Scientist: A methionine stands out among the alanines and glycines of this mostly helical site. The target is a dinitrogenase iron-molybdenum cofactor biosynthesis domain-containing protein from Synergistaceae, and the binder is a nanobody.

Target sequence: MTIAVAAEGNTGDSKTSDRFARSPWFLLFSEDGRFLKALKTDPSEHGAAAMAVGLLAENGVQVVLAPQLGPNAVTALRQGDIKAYACSAATAQEAVKLYLSGDLERLA

Starting binder: QVQLVESGGGLVQAGGSLRLSCAASGFTFRNANLYWYRQAPGKEREWVAAIVLRIGYIEYADSVKGRFTISRDNAKNTVYLQMNSLKPEDTAVYYCYVTNGEKYWGQGTQVTVSA

Modelled complex:
Amino acid sequence: MTIAVAAEGNTGDSKTSDRFARSPWFLLFSEDGRFLKALKTDPSEHGAAAMAVGLLAENGVQVVLAPQLGPNAVTALRQGDIKAYACSAATAQEAVKLYLSGDLERLA
Amino acid sequence: QVQLVESGGGLVQAGGSLRLSCAASGFTFRNANLYWYRQAPGKEREWVAAIVLRIGYIEYADSVKGRFTISRDNAKNTVYLQMNSLKPEDTAVYYCYVTNGEKYWGQGTQVTVSA
């Protein structure tokens, strides 16, 4: 199982992003919390929900952590069978720890 | 070799319809995101619609919602754009654009909508 975090940078120490679909990065972690890789996005593109969710689905992501979702993102994530949880944290690694402890609210 | 070939453009009166096709080859069709863009003379290229082929998610620009419909035929590796209720401001060269880790543009098909 692969967990994605919407993030402002490309390392596990990066701050989580304030956005889902226009996040500049998605950082991938294993289910035991180990950083796997960073996915670069193009946050200026129209069709941002399609771009973001397509990228996550292509990479086998099953869970994404983000602060909030727009309606297009909710629809796209549900169609892709990707669960989303609400999170903002100082680092992506911390966000993953919060998810694994069961402390996050479900967004979709 | 990746190829994207748009077709179905032409001249139509306002209120009419056209169906564009984007035939794709040279990559795994189901793993791609496919977008329609258009560019009118003297304007920047603008996004029209997107489909995430892996999951079937579709999104439209506000300017075309309710008039344009994207669809696909996986057996033919083809995406369609059905354009109804066409307006003169829809006049443009229409391009398909594909991402699957790499970025590919088609050569475009001209759509002209007369008053």
């Amino acid at each position: 199982m692969t967990i994605a975090v919407a993030a402002e940078g490309n390392t596990g120490d990066s701050k989580t992003s304030d956005r889902f679909a226009r996040s500049p990065w998605f950082l991938l972690f294993s289910e035991d919390g180990r950083f796997l890789k960073a996915l670069k996005t193009d946050p200026s593109e129209h069709g941002a929900a399609a771009m973001a969710v397509g990228l996550l689905a292509e990479n086998g992501v099953q869970v994404v952590l983000a602060p909030q979702l727009g309606p297009n993102a909710v629809t796209a994530l549900r169609q892709g069978d990707i669960k989303a949880y609400a999170c903002s944290a100082a680092t992506a690694q911390e966000a993953v720890k919060l998810y694994l402890s069961g402390d996050l609210e479900r967004l979709a | 070799q990746v190829q994207l070939v748009e077709s179905g453009g032409g001249l139509v009166q306002a209120g009419g319809s056209l169906r564009l096709s984007c035939a794709a080859s040279g990559f795994t069709f189901r793993n791609a995101n496919l977008y329609w863009y258009r560019q009118a003379p003297g304007k920047e290229r603008e996004w029209v619609a997107a489909i995430v082929l892996r999951i079937g998610y579709i999104e439209y620009a506000d300017s075309v919602k309710g008039r344009f419909t994207i669809s696909r035929d996986n057996a033919k590796n083809t995406v369609y754009l059905q354009m109804n209720s066409l307006k003169p401001e829809d006049t443009a060269v229409y391009y398909c654009y594909v991402t699957n880790g790499e970025k590919y543009w088609g050569q475009g098909t001209q759509v002209t909508v007369s008053a």

Colleague: The structures and binding effects we discuss may be plausible, but all are computed rather than measured. Numbering runs sequentially along each chain, with no antibody scheme. The starting binder engages mainly through its CDR2 loop, helped by framework Trp47. Each trial is compared with the baseline, the best design so far.

Scientist: What comes of Val52→Ile + Tyr57→Gly, in the binder's CDR2?

Colleague: The calculation strongly disfavors it. In the baseline, Val52 rests on target Ala50 and Gly54, while Tyr57 covers target Ala49, Ala50, Thr75, Ala76 and Gln79. The variant cannot be placed reliably. Losing that broad ring is a likely cause, though the edits aren't separated.

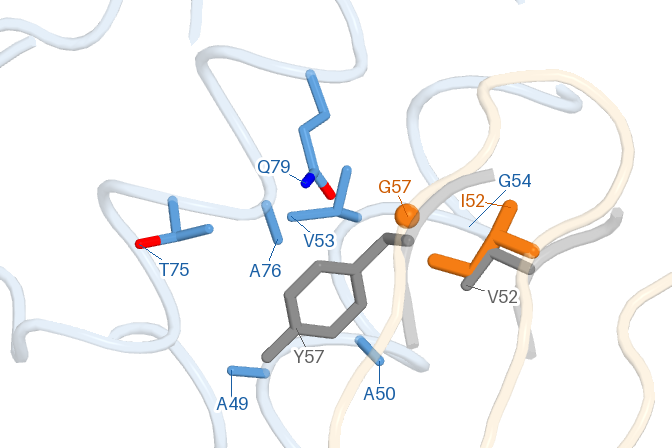
Val52→Ile + Tyr57→Gly near target Ala50, Gly54 and Gln79, with old side chains gray, new ones orange and target residues blue. Here and below, any dashes link polar atoms that lie close in one sampled model; the text goes by what most predictions agree on, which may be fewer bonds.

Scientist: And Asn33→Asp, in CDR1?

Colleague: The calculation is about indifferent, so the baseline stays. Asn33 only grazes target Ala50, Met51 and Gly54, and aspartate grazes just Gly54. Binder Tyr57 loses its backbone hydrogen bond to target Gln79, apparently at little cost.

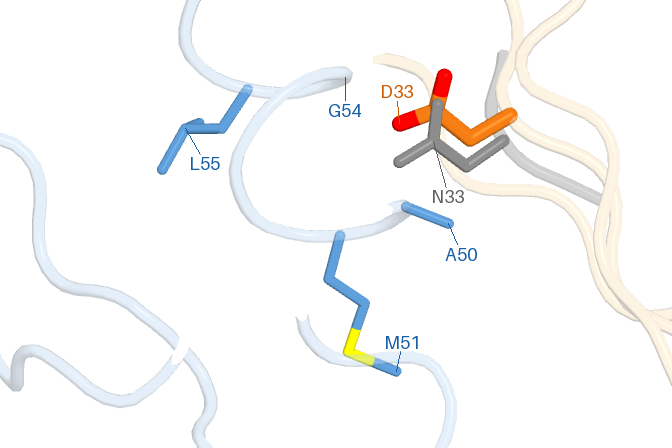
Asn33→Asp beside target Ala50, Met51 and Gly54.

Scientist: How does Glu59→Pro fare in CDR2?

Colleague: It is heavily disfavored. Glu59 lies against target Gly47 and hydrogen-bonds to target Asn72 and the Ala50 backbone. Proline contacts Ala50 but cannot supply those bonds. Neighboring CDR2 contacts also slip, and new hydrogen bonds from binder Asn33 don't appear to compensate.

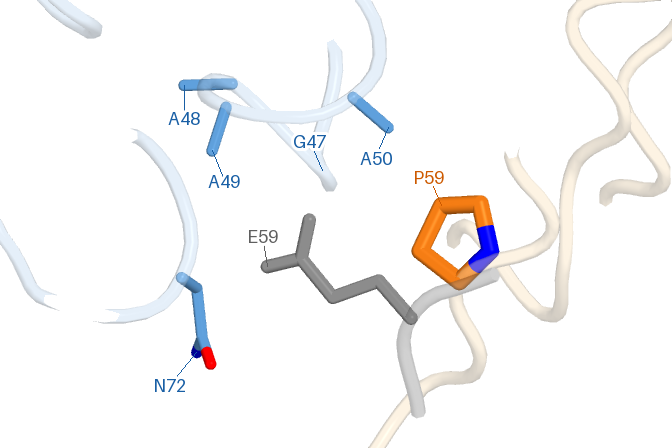
Glu59→Pro with target Gly47, Ala50 and Asn72.

Scientist: What about Glu59→Val?

Colleague: That too is strongly disfavored. Valine merely brushes target Ala50, although binder Tyr35 gains contact with target Met51. Since valine lacks proline's backbone constraints, the missing carboxylate looks like the shared problem.

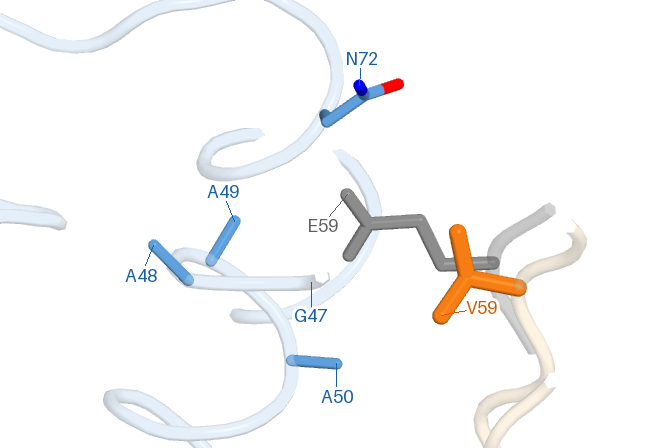
Glu59→Val near target Ala49, Ala50 and Asn72.

Scientist: How does Tyr57→Leu compare?

Colleague: The calculation disfavors it by a wide margin. Leucine reaches target Ala50, Val53 and Ala76 but gives up Ala49, Thr75 and Gln79, and binder Glu59 loses its bond to target Asn72. Hydrophobicity alone seems a poor substitute for tyrosine's long, flat side chain.

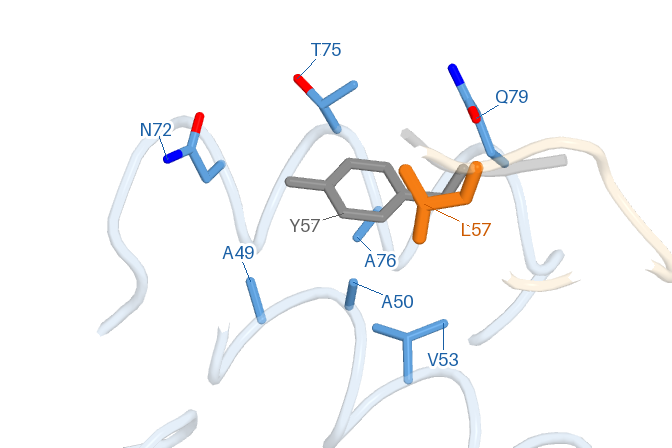
Tyr57→Leu among target Ala50, Val53, Thr75 and Ala76.

Scientist: What does Ile55→Phe do, also in CDR2?

Colleague: It is favored by the calculation and becomes the baseline. Phenylalanine keeps isoleucine's contacts with target Gln79 and Gly80 and adds Val53, plausibly filling more space between the helices. Binder Asn33 now meets target Gly54 and hydrogen-bonds to Glu58, while binder Tyr35 meets target Met51. In exchange, binder Trp47 leaves target His46 and Gly47, and Tyr57's backbone bond to target Gln79 goes.

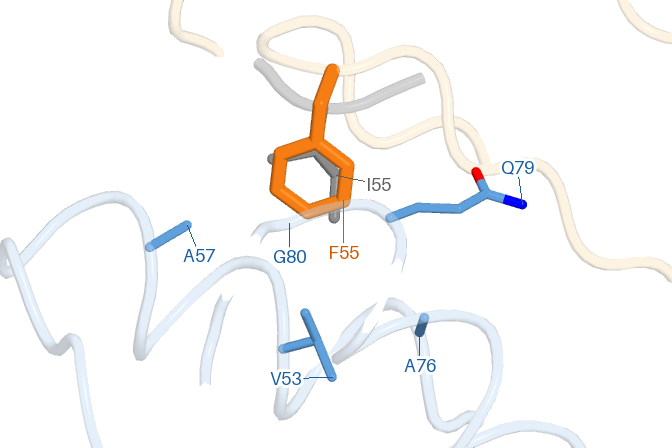
Ile55→Phe beside target Val53, Gln79 and Gly80.

Scientist: From there, what about Val52→Ile + Phe55→Leu?

Colleague: This trial is disfavored, so Val52 and Phe55 stay. Ile52 adds target Val53, but Leu55 trades target Val53 and Gln79 for Ala57, keeping Gly80. Binder Glu59 also lets go of target Asn72. Those losses may outweigh new hydrogen bonds elsewhere, though neither edit can be blamed alone.

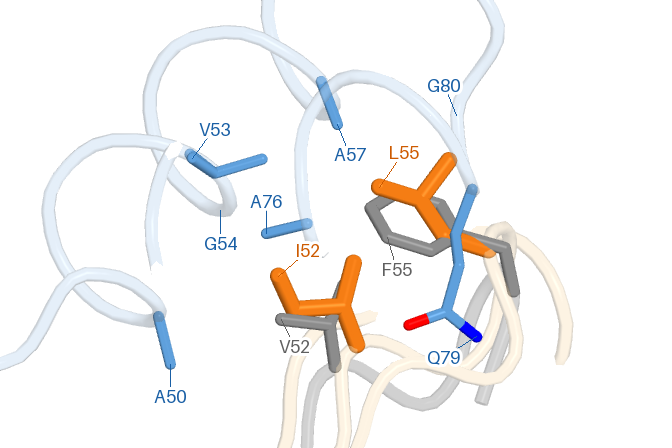
Val52→Ile + Phe55→Leu with target Val53, Ala57 and Gln79.

Scientist: And Arg54→Tyr + Asn100→Tyr, in CDR2 and CDR3?

Colleague: The pair is sharply disfavored. Arg54 leans on target Ala57, whereas its replacement finds no lasting partner. Binder position 100 skims target Glu58 either way. These small contact changes don't explain so large a drop.

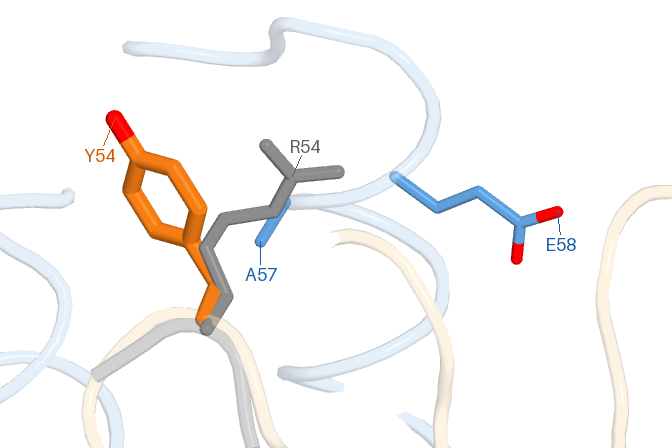
Arg54→Tyr near target Ala57 and Glu58.

Scientist: What happens with Tyr57→Thr + Thr99→His?

Colleague: The calculation strongly disfavors them. Baseline Tyr57 spans target Ala50, Thr75, Ala76 and Gln79 and hydrogen-bonds to the Asn72 backbone, while Thr99, in CDR3, hardly reaches target Glu45 and Glu58. No dependable arrangement emerges for the variant. Threonine is probably too short to replace tyrosine, but histidine may contribute.

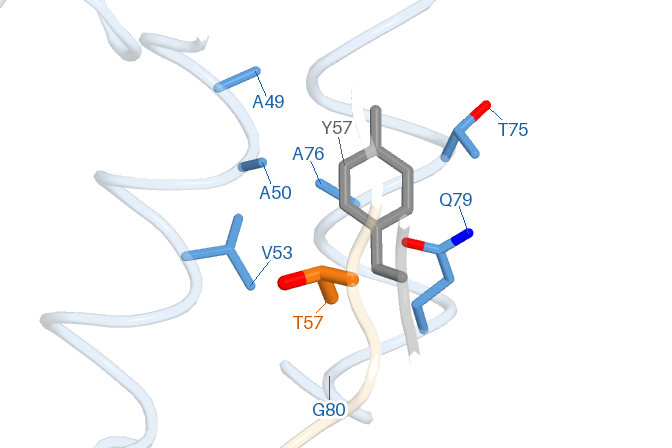
Tyr57→Thr facing target Ala50, Thr75, Ala76 and Gln79.

Scientist: How about Asn33→Met + Glu59→Leu?

Colleague: It is heavily disfavored, and the binder's placement becomes uncertain. Asn33 bonds to target Glu58, and Glu59 to target Asn72 and the backbone of Ala49 and Ala50. Backbone NH groups at a helix's start suit a carboxylate. Both replacements are nonpolar, so presumably both sets of bonds are forfeited.

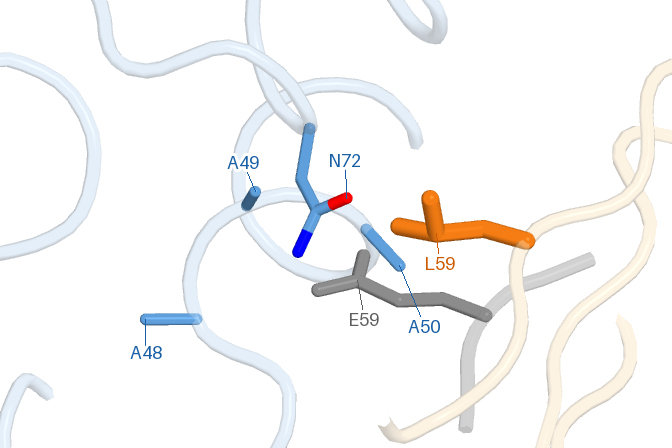
Glu59→Leu beside target Ala48, Ala49, Ala50 and Asn72.

Scientist: What comes of Val52→Leu + Asn100→Val?

Colleague: The calculation favors this pair, and both edits enter the baseline. Leu52 keeps target Ala50 and Gly54 and adds Val53, while Val100, like asparagine, only skims target Glu58. Binder Phe55 gains target Ala57, and binder Thr99 bonds to Glu58 as binder Gly101 stops doing so. Framework contacts with target Ser44 and Glu45 are lost. A snugger fit at 52 is plausible but not isolated, and since Ile52 also reached Val53, that contact alone guarantees nothing.

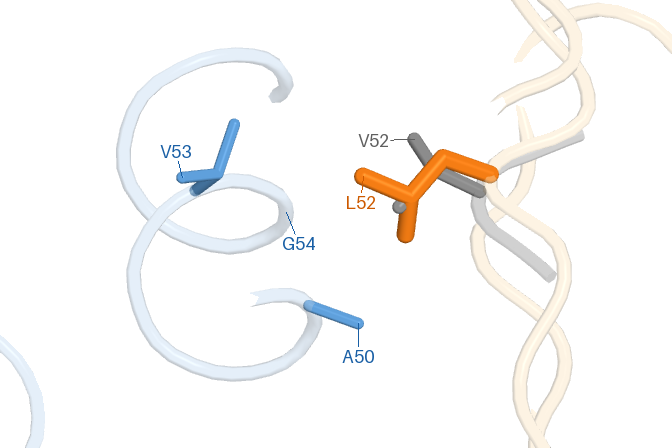
Val52→Leu against target Ala50, Val53 and Gly54.

Scientist: And Phe55→Thr + Glu59→Ile?

Colleague: That is disfavored by a large margin, with no trustworthy model of the complex. It removes the ring lying on target Ala57, Gln79 and Gly80, along with the carboxylate bonded to target Ala49, Ala50 and Asn72. Earlier single edits suggest that losing Glu59 could suffice.

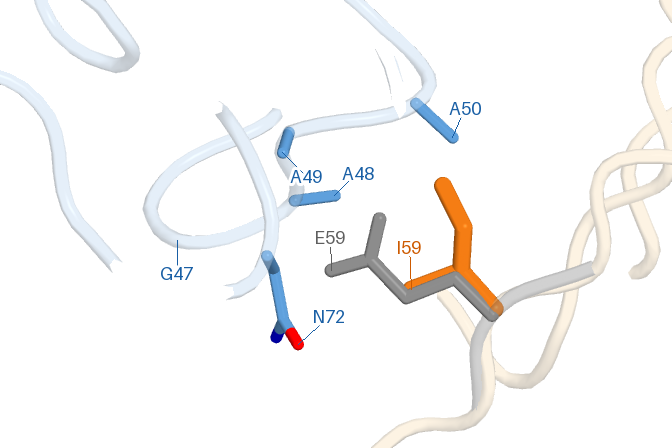
Glu59→Ile, laid onto the earlier design's pose, near target Ala49, Ala50 and Asn72.

Scientist: Where does Arg54→Leu + Tyr57→Leu land?

Colleague: The calculation sharply disfavors it and leaves the binding geometry unresolved. Arg54 now only brushes target Ala57, whereas Tyr57 still lies across target Thr75, Ala76 and Gln79. Leucine at 57 was costly alone, making it the likelier cause.

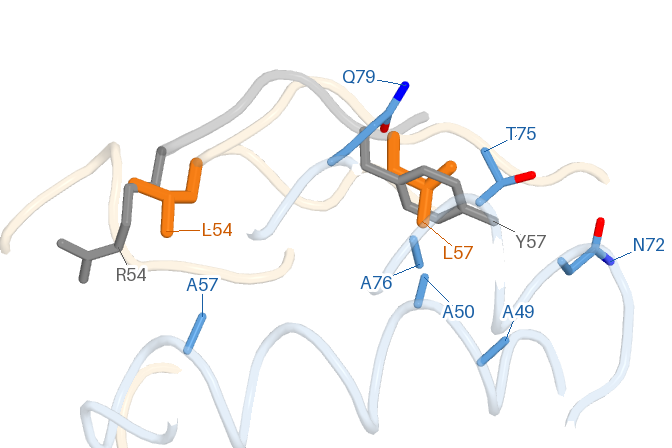
Arg54→Leu + Tyr57→Leu with target Ala57, Thr75 and Gln79.

Scientist: What about Asn33→Ser + Tyr57→Asn?

Colleague: This trial is strongly disfavored. Baseline Asn33 hydrogen-bonds to target Glu58 and the Gly54 backbone, and Tyr57 to the target's Asn72 backbone. Both replacements are polar but may be too short. Without a reliable placement, that remains an inference.

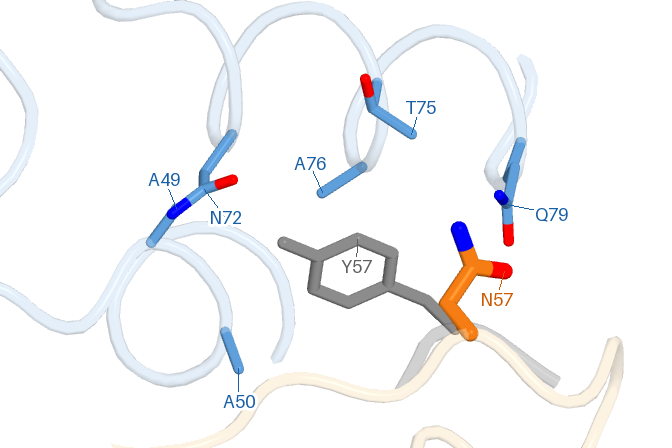
Tyr57→Asn, overlaid on the earlier design's pose, beside target Asn72, Thr75 and Gln79.

Scientist: How does Tyr35→Phe + Leu52→Tyr fare?

Colleague: The calculation heavily disfavors it and settles on no convincing complex. Tyr35, in CDR1, touches target Ala50 and Met51 and bonds to the Ala50 backbone, but phenylalanine lacks its hydroxyl. Tyrosine may also crowd Leu52's spot against target Ala50, Val53 and Gly54. Either could be responsible.

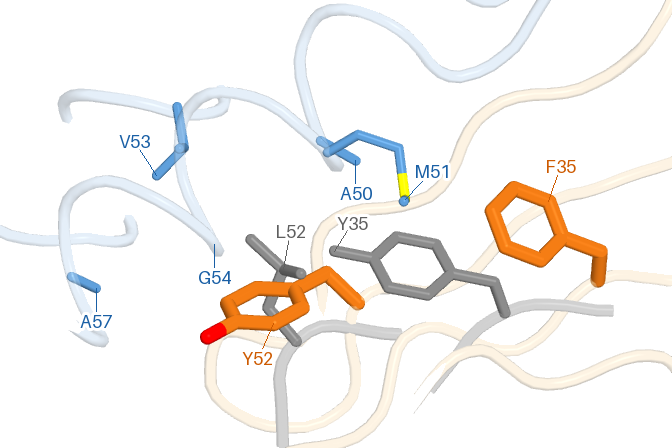
Tyr35→Phe + Leu52→Tyr around target Ala50, Met51 and Gly54.

Scientist: And Tyr57→Asp?

Colleague: It is strongly disfavored, with no clear docking position. A short, charged side chain replaces the ring covering target Ala50, Thr75, Ala76 and Gln79. That probably sacrifices packing and puts a charge against a largely nonpolar patch.

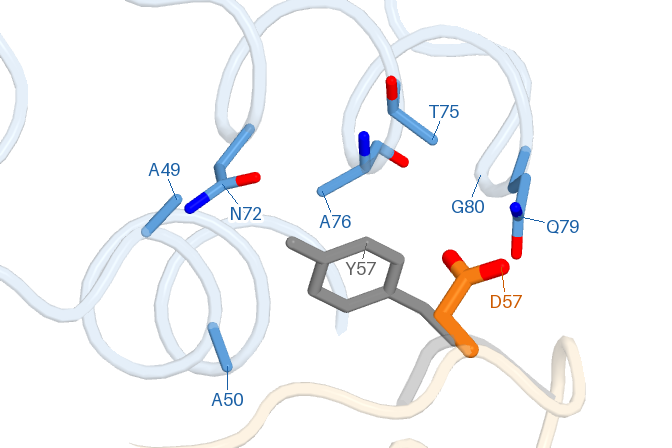
Tyr57→Asp, placed on the earlier design's pose, near target Ala50, Thr75 and Ala76.

Scientist: Which design is best overall?

Colleague: The one carrying Val52→Leu + Ile55→Phe + Asn100→Val, which the calculation strongly favors over the start and models with confidence.

Final binder: QVQLVESGGGLVQAGGSLRLSCAASGFTFRNANLYWYRQAPGKEREWVAAILLRFGYIEYADSVKGRFTISRDNAKNTVYLQMNSLKPEDTAVYYCYVTVGEKYWGQGTQVTVSA

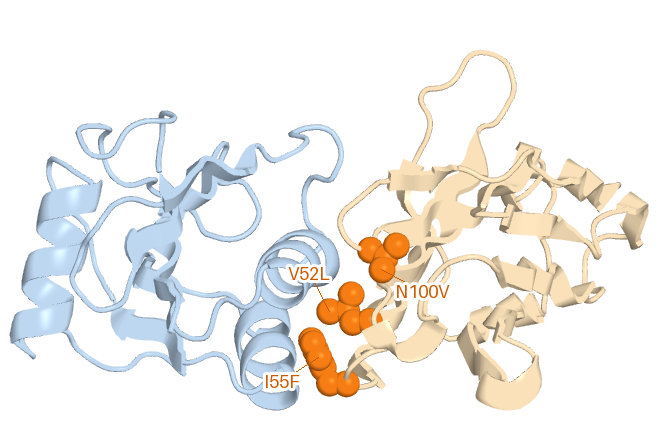
The whole final complex, target pale blue and binder pale orange, with side chains changed from the start as orange spheres.

Scientist: So what does this target want from a binder?

Colleague: The predictions favor sizable hydrophobic side chains over its small helical residues, with hydrogen bonds around them. Binder Tyr57 and Glu59 have the firmest support: an aromatic ring across target Ala50, Thr75, Ala76 and Gln79, and a carboxylate meeting target Asn72 and the backbone at Ala49 and Ala50. At binder position 55, phenylalanine is favored over isoleucine. Leucine appears to suit 52, though its gain comes jointly with Val100.

In the model, binder Tyr35, Tyr37 and Trp47 surround target Met51, while binder Asn33 and Thr99 offer polar partners to target Glu58, but their individual importance is less certain. The predictions argue against smaller residues at binder position 57 and nonpolar ones at 59. From paired edits only, they also caution against shrinking Phe55 or placing tyrosine at 52 or 54.